# Reading a minibinder's interface with an arginine phosphatase

The target is a low molecular weight protein arginine phosphatase from Oscillospiraceae.

Target sequence: MNHILVICSGNICRSPMAEGIIKKIISDFSIPDTMVSSAGLSAYDGEPASEYAIEALEEIGIDIKSHRSRRVMKQDLDEADCIYVMTEQHKNVIIDAVPETENKIVVMEIADPFGQSLAKYRLCCAQMVDYFKKELAVDSL

The starting design is an 80-residue minibinder: MKVTVEDGYLILEIDIEINGKVYYVKLRLNVKNDSPEGVQAELRFLSPGKPDADAAFDALNEALDIFHRLHREYREKYLA

Folding the sequences together gives this model.
């Protein structure tokens, strides 16, 4: 089983969007033996995804209304085969805690849409779709 | 424990000991931000010997729990 973990700070914007997008790609392309989850380095537990994140994904047929935020645990890092983070600062906190994870970590460099317009969330969504289609080797169609 | 407000940011700096391991944690968030998405964190191992990942996460989580409470209290008291 290939375990993909996506981490942002709050687990209410970028990482639940990425999780929903990756799940849809896995389903649409019948990618075997792959799972995805998301968490936040500073998350509250149990919060829904932001309204604009929900709306942006709904527009492309992805439903994340059931998402509830959670804080990342060491077990999540241990079990992951690949860890996507949003910023170098995210990577640095993880490496400072668990240096052996460095080889699993990919920094996506996707801008934070939090506190901005729905248009910014749509752009974030489009960038993530392109990114993960390439990462999962399904971008040729 | 050092708690400051600078340039609109609440800042917590704290040393936390877990099972003989000491970690410095610095957490920073805009006082007007009601979301954890903007939290910036730094973590540094301070004690002799090797760091321990379970202790590091426990220290970070303890600091975050303190920080989120302080940030909520600040907003309730000063920003209504």
């Amino acid at each position: 089983m290939n375990h993909i973990l996506v981490i942002c700070s709050g687990n209410i914007c970028r990482s639940p969007m990425a999780e929903g997008i990756i799940k849809k790609i896995i389903s649409d392309f019948s990618i075997p033996d792959t799972m995805v989850s998301s968490a936040g380095l500073s998350a509250y537990d149990g919060e829904p995804a932001s309204e604009y994140a929900i709306e942006a994904l709904e527009e492309i047929g992805i439903d994340i209304k059931s998402h509830r935020s959670r804080r990342v645990m060491k077990q999540d890092l241990d079990e992951a085969d690949c860890i996507y983070v949003m910023t170098e600062q995210h990577k640095n906190v993880i490496i400072d805690a668990v240096p052996e994870t460095e080889n699993k970590i990919v920094v996506m460099e996707i801008a934070d849409p939090f506190g901005q317009s729905l248009a910014k969330y749509r752009l974030c969504c489009a960038q993530m779709v392109d990114y993960f289609k390439k990462e999962l080797a399904v971008d040729s169609l | 424990m050092k708690v400051t407000v600078e340039d609109g940011y609440l800042i917590l700096e704290i040393d936390i000991e877990i099972n003989g391991k000491v970690y410095y944690v610095k957490l920073r968030l805009n006082v007007k931000n009601d979301s954890p998405e903007g939290v910036q964190a730094e973590l540094r191992f301070l004690s002799p010997g090797k760091p321990d990942a379970d202790a590091a996460f426990d220290a970070l989580n303890e600091a975050l729990d303190i920080f989120h409470r302080l940030h909520r209290e600040y907003r309730e008291k000063y920003l209504a």

The site includes the target's loop from Ser9 to Cys13, nearby Asp112 and Phe114, and a second loop from Leu41 to Tyr44. It continues across target Arg71 to Leu77 and a largely helical stretch from Gln89 to Pro99. All structures and outcomes here are computed, with no experiments behind them.

## The binder's helix and its surroundings

Binder His68 rests against target Tyr44 and hydrogen-bonds to the Ser42 backbone. Is predicted binding lower or higher after His68Phe?

Higher, and this candidate becomes the working design. Phe68 gives up the hydrogen bond but stays against target Tyr44, suggesting that a nonpolar ring suits this aromatic neighbor better.

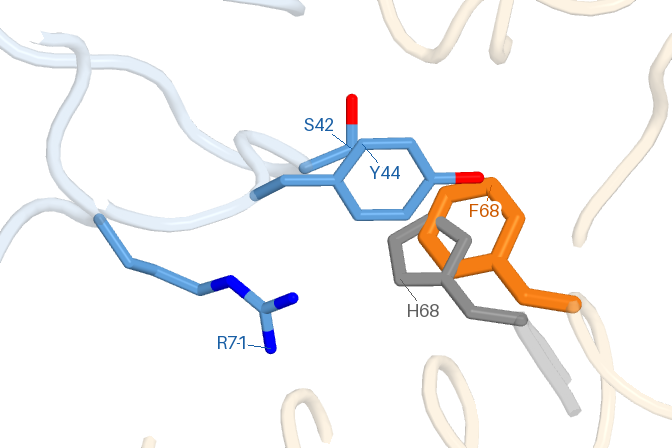
His68Phe is shown with the old side chain gray, the new one orange, and target Ser42, Tyr44 and Arg71 blue. Only one of the repeated predictions is pictured each time, with dashes for its possible hydrogen bonds; the text counts only contacts that most of the models share.

Binder Ser35 touches target Phe114, while Phe68 meets target Tyr44. Does Ser35Glu + Phe68Leu weaken or strengthen predicted binding?

It weakens it greatly. Glu35 still reaches target Phe114, but Leu68 has no lasting partner, and binder Pro36 loses its contacts. Removing the ring may matter, though either edit could be responsible.

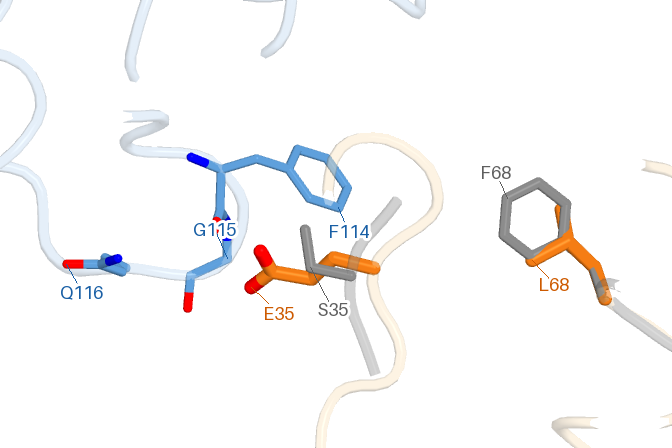
Ser35Glu + Phe68Leu is shown near target Phe114, Gly115 and Gln116, with the old binder laid onto the new pose.

Binder Phe57 lies against target Val72, Lys74 and Leu77, and Leu64 against target Ser42 and Arg71. Is Phe57Leu + Leu64Asn a predicted upgrade over the working design?

Yes, and both edits are kept. Leu57 meets target Met73 and Lys74, while Asn64 hydrogen-bonds to target Ser42 and the Leu41 backbone. Satisfying these polar groups plausibly helps, but neither edit is tested alone.

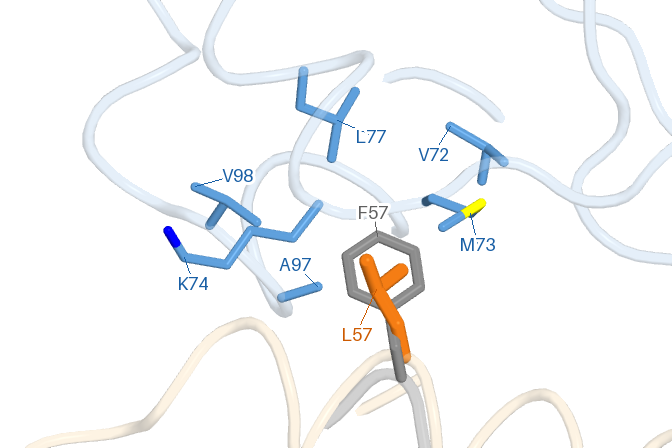
Phe57Leu is shown among target Val72, Met73, Lys74 and Leu77.

Binder Asp54 touches target Lys74. Its helix neighbor Ala55 and the binder's strand residues Lys26 and Phe45 have no regular target partners. Compare Lys26Arg + Phe45Leu + Asp54Glu + Ala55Asp with the working design: which is predicted to bind more tightly?

The candidate, so all four edits carry forward. Of the new residues, only Glu54 keeps in contact, again with target Lys74, while binder Pro51 gains target Ala97. Extra negative charge near the lysine may help, but the contacts leave the cause unclear.

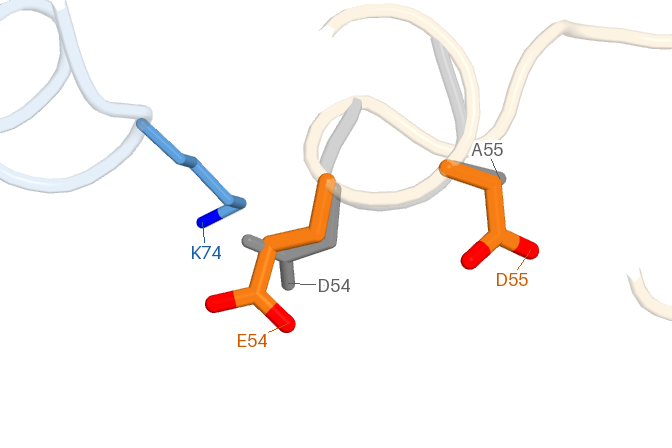
Asp54Glu + Ala55Asp is shown beside target Lys74.

## Around the binder's loop and adjoining strand

Binder Pro36 touches target Ser9, Gly10 and Tyr44, while Glu37 hydrogen-bonds to the target backbone from Gly10 to Cys13. Does Pro36Glu + Glu37Phe lose or gain predicted affinity?

It loses affinity in the model. Glu36 only grazes target Phe114, and Phe37 finds no stable contact. A phenyl ring cannot replace a carboxylate's bonds to backbone NH groups, and losing proline's rigidity may also cost something.

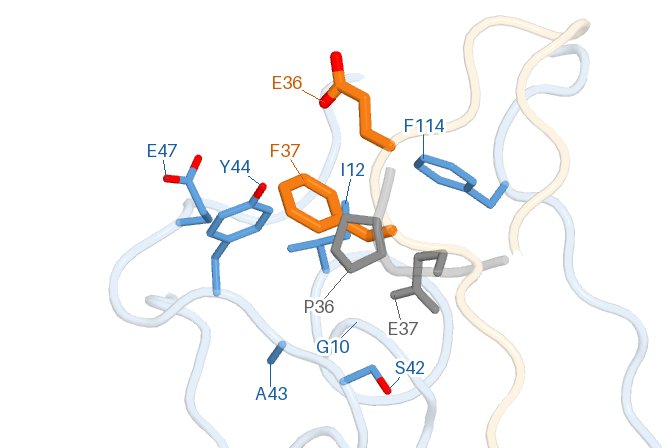
Pro36Glu + Glu37Phe is shown with target Gly10, Ile12, Tyr44 and Phe114.

Binder Ser35 touches target Phe114, and strand residue Glu42 brushes target Gln89 and Val93. In the binder's helix, Ala53 meets target Lys74 and Val98, and Ala56 meets target Ala97. Is predicted binding lower or higher after Ser35Lys + Glu42Ala + Ala53Val + Ala56Val?

Much lower. No reliable arrangement of the complex emerges, so crowding by the branched valines is only a guess.

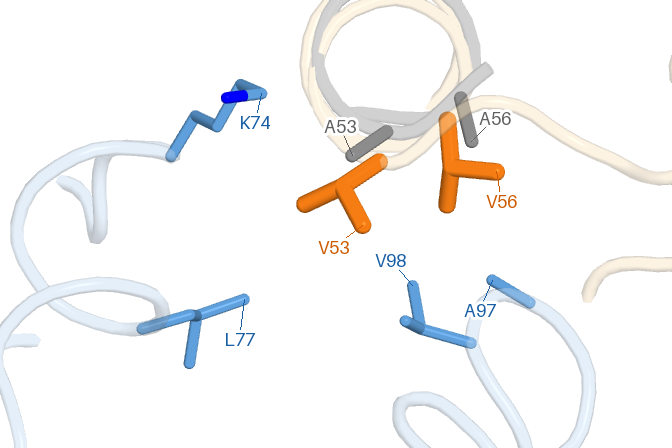
Ala53Val + Ala56Val is shown with target Lys74, Leu77, Ala97 and Val98.

Binder loop residue Asp34 makes no sustained contact with the target. Does Asp34Arg weaken or strengthen predicted binding?

Neither; it holds about steady, and the working design stays. Arg34 also lacks a partner, probably explaining why reversing the charge matters so little.

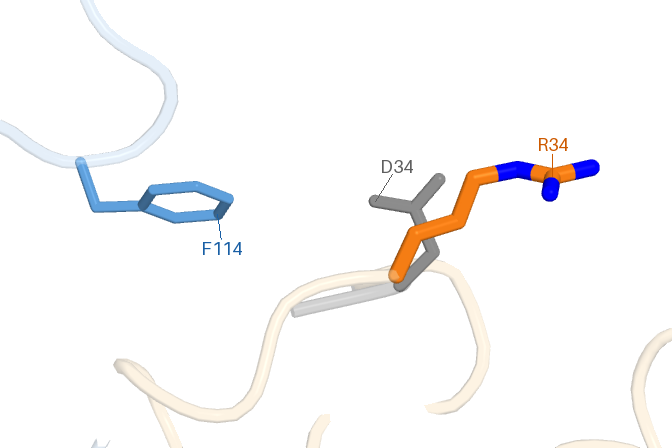
Asp34Arg is shown with target Phe114.

On the binder's strand, Gln40 touches target Gln89, while Arg44 has no consistent partner. Is Gln40Arg + Arg44Asn a predicted upgrade?

No, it is a sideways move and is not kept. Arg40 preserves the contact, and Asn44 merely skims target Asp96, so the interface appears little changed.

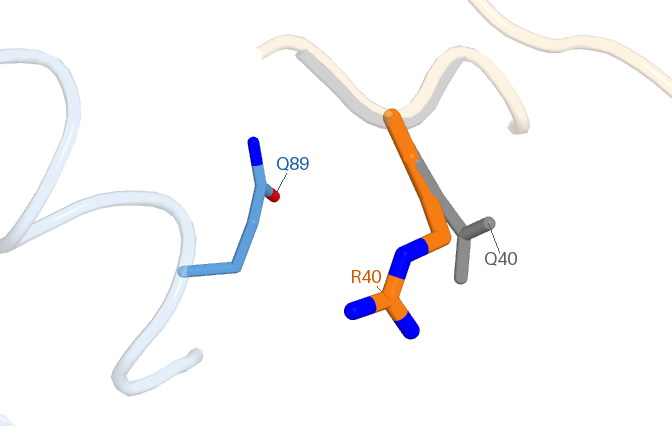
Gln40Arg is shown beside target Gln89.

On the same strand, Leu43 sits against target Asp96 and Ala97. Which is expected to bind more tightly, the Leu43Trp candidate or the working design?

The working design, by far. Trp43 keeps those partners and adds packing and a hydrogen bond to the backbone of target Val93. However, binder Pro51 leaves target Ala97 and Pro99, and Glu37 loses its bond to target Cys13. The bulky ring seems to gain local contacts by disturbing the wider fit.

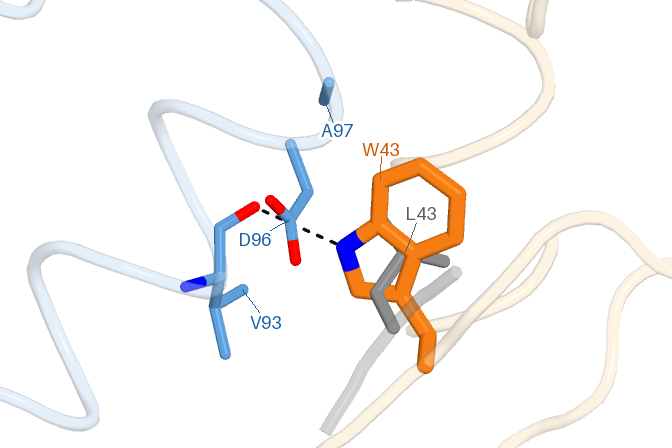
Leu43Trp is shown with target Val93, Asp96 and Ala97.

Binder Glu37 engages the target backbone from Gly10 to Cys13, and Ala53 touches target Lys74 and Val98. Does Glu37Asn + Ala53Tyr lose or gain predicted affinity?

The predicted loss is large. Asn37 hydrogen-bonds to target Asp112 but retains only the Gly10 backbone bond. Tyr53 keeps alanine's partners, while binder Pro51 loses target Ala97. Both the missing charge and the added bulk could contribute.

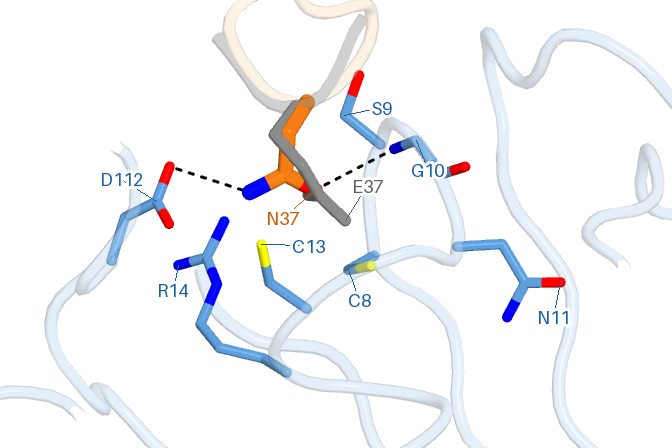
Glu37Asn is shown with target Gly10, Cys13, Arg14 and Asp112.

In the binder's loop, Ser35 touches target Phe114, while Val39 touches target Ser42 and bonds through its backbone to target Ser9. Is predicted binding lower or higher after Ser35Leu + Val39His?

Much lower. Leu35 shifts to target Ile12 and Glu47, and His39 adds a hydrogen bond to target Ser42. Binder Pro36 and Glu37 both lose hydrogen bonds, suggesting that larger neighbors unseat the loop.

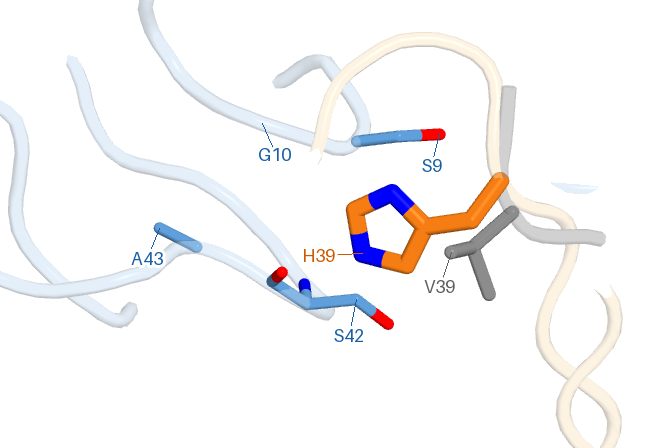
Val39His is shown with target Ser9, Gly10, Ser42 and Ala43.

Binder Gln40 rests on target Gln89. Does Gln40Glu weaken or strengthen predicted binding?

Neither appreciably, so Gln40 stays. Glu40 makes the same contact, as arginine does, which suggests that charge matters little here.

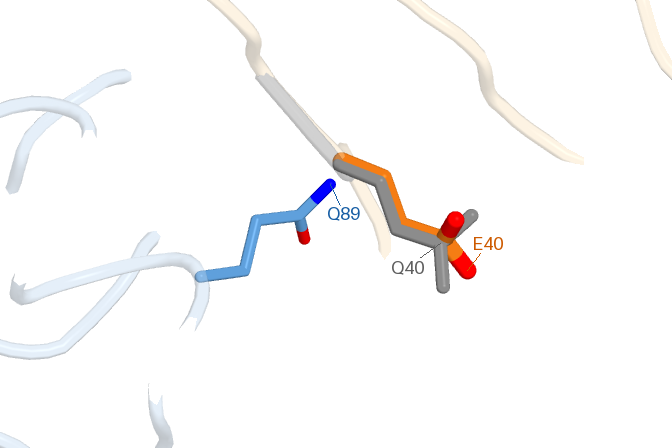
Gln40Glu is shown beside target Gln89.

## Across the loop, strand and helix

Binder Gln40 touches target Gln89, and Leu43 meets target Asp96 and Ala97. Binder Asn64 bonds to target Leu41 and Ser42, while Phe68 covers target Ser42 and Tyr44. Is Gln40His + Leu43Tyr + Asn64Thr + Phe68Leu a predicted upgrade?

No, it is a large downgrade. His40 disengages, Tyr43 keeps leucine's partners, Thr64 touches target Ser42 and Arg71 without hydrogen bonds, and Leu68 retains only target Tyr44. Lost polar bonds, bulk at binder position 43 and the missing ring at 68 are all plausible causes.

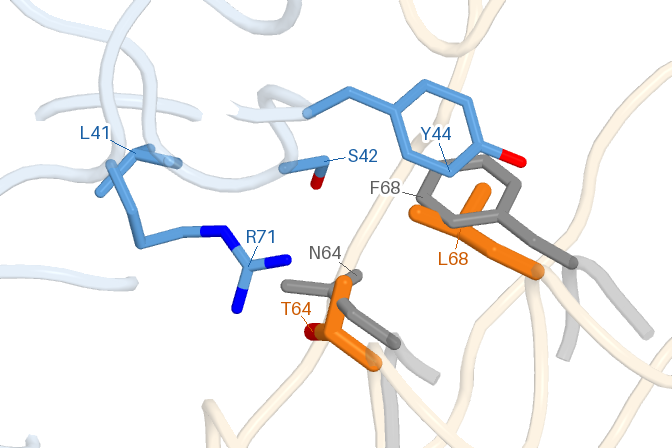
Asn64Thr + Phe68Leu is shown with target Leu41, Ser42, Tyr44 and Arg71.

Binder Glu37 bonds to the target's Gly10 loop, and Asn64 to target Leu41 and Ser42. The binder's Ala41 backbone bonds to target Gln89, and Ala53 touches target Lys74 and Val98. Which is predicted to bind more tightly, Glu37Asp + Ala41Gln + Ala53Ser + Asn64Ser or the working design?

Neither; they look equivalent, and the working design stays. The shorter Asp37 keeps only the Gly10 backbone bond but forms a salt bridge with target Arg14. Gln41 hydrogen-bonds to target Ser9 and Ser42, Ser53 to the target's Ala97 backbone, and Ser64 to target Ser42. Gains may offset losses.

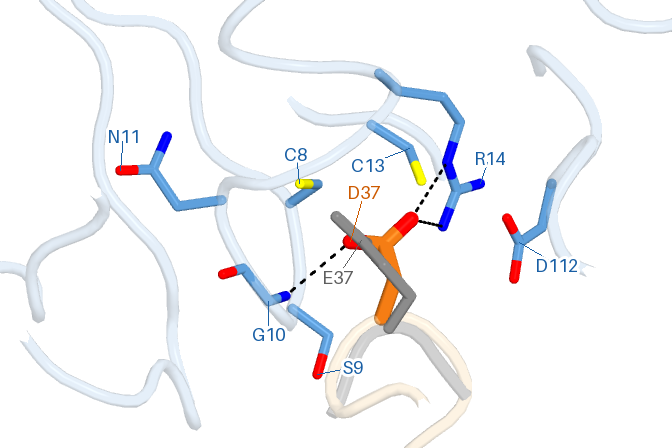
Glu37Asp is shown with target Gly10, Arg14 and Asp112.

Binder Ala56 sits against target Ala97, and Asn64 bonds to target Leu41 and Ser42. Does Ala56Met + Asn64Glu lose or gain predicted affinity?

It loses heavily, and the model cannot place the binder reliably. Methionine may be too large, or glutamate's charge poorly accommodated, but there are no dependable contacts to decide.

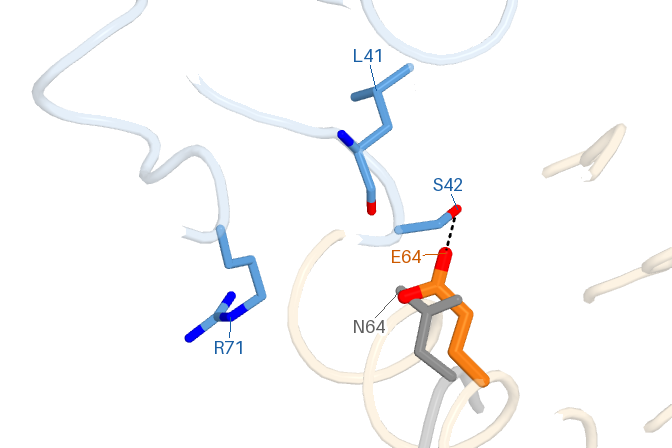
Asn64Glu is shown with target Leu41, Ser42 and Arg71.

Binder Asp34 has no settled partner, and Val39 meets target Ser9 and Ser42. In the binder's helix, Leu60 grazes target Leu41 and Val93, and Phe68 touches target Ser42 and Tyr44. Is predicted binding lower or higher after Asp34Glu + Val39Ala + Leu60Phe + Phe68Ile?

Lower. Glu34 remains unengaged and Phe60 makes fuller contact with the same partners, but Ala39 and Ile68 both lose target Ser42. Poorer packing there may outweigh the added contact.

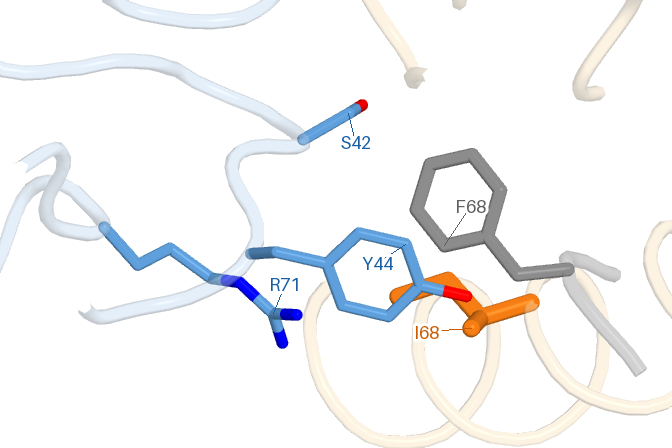
Phe68Ile is shown with target Ser42, Tyr44 and Arg71.

Binder Glu37 bonds to the target's Gly10 loop, and helix residue Asn61 touches target Arg71. Binder Gly38 and Arg44 lack regular partners. Does Glu37Asp + Gly38Ser + Arg44Lys + Asn61Tyr weaken or strengthen predicted binding?

Neither; it is roughly steady, and the edits are not kept. Asp37 again trades backbone bonds for a salt bridge with target Arg14, Ser38 hydrogen-bonds to target Asp112, and Lys44 stays unengaged. Tyr61 touches target Leu41 and Arg71 and bonds to the Val72 backbone. These additions may compensate for the shorter acid.

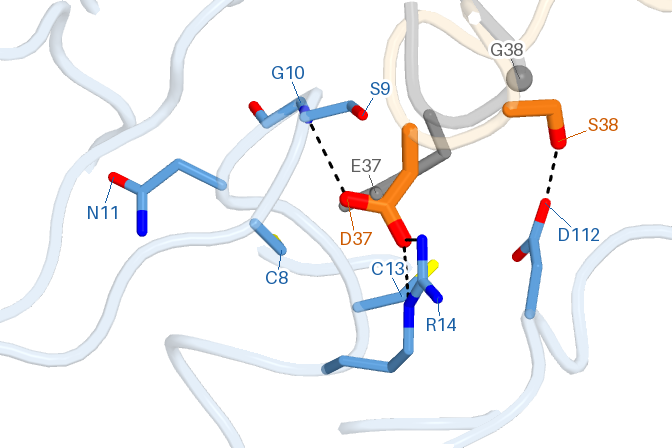
Glu37Asp + Gly38Ser is shown with target Gly10, Cys13, Arg14 and Asp112.

## The whole interface

The best design carries Lys26Arg + Phe45Leu + Asp54Glu + Ala55Asp + Phe57Leu + Leu64Asn + His68Phe. It is predicted to bind far better than the starting design, with a confidently modelled interface.

Final sequence: MKVTVEDGYLILEIDIEINGKVYYVRLRLNVKNDSPEGVQAELRLLSPGKPDAEDALDALNEANDIFFRLHREYREKYLA

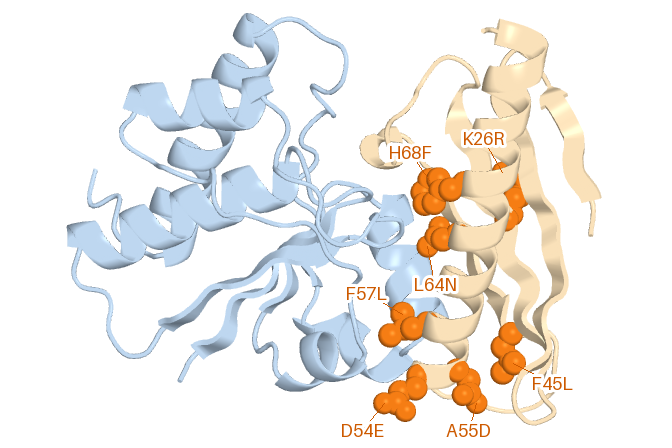
The final complex is shown with the target pale blue, the binder pale orange, and side chains that differ from the start as orange spheres.

The predictions favor an acid at binder position 37, facing the target backbone from Gly10 to Cys13. Glutamate reaches along that loop, and aspartate holds level when accompanied by other edits. Binder Ser35, Pro36 and Val39 appear worth preserving around it.

On the binder's helix, the clearest preference is phenylalanine at 68, against target Tyr44. Combined edits also support a compact hydrogen-bonding residue at 64 and leucine at 57, while the untested Asp65 supplies a salt bridge to target Arg71. Binder positions 34 and 40 tolerate either charge.

Near target Ala97, the predictions favor modest size: leucine at binder position 43 and small residues at 53 and 56. They argue directly against tryptophan at 43 and, less certainly, against adding bulk at 53 or 56, removing the acid at 37, or giving up the ring at 68.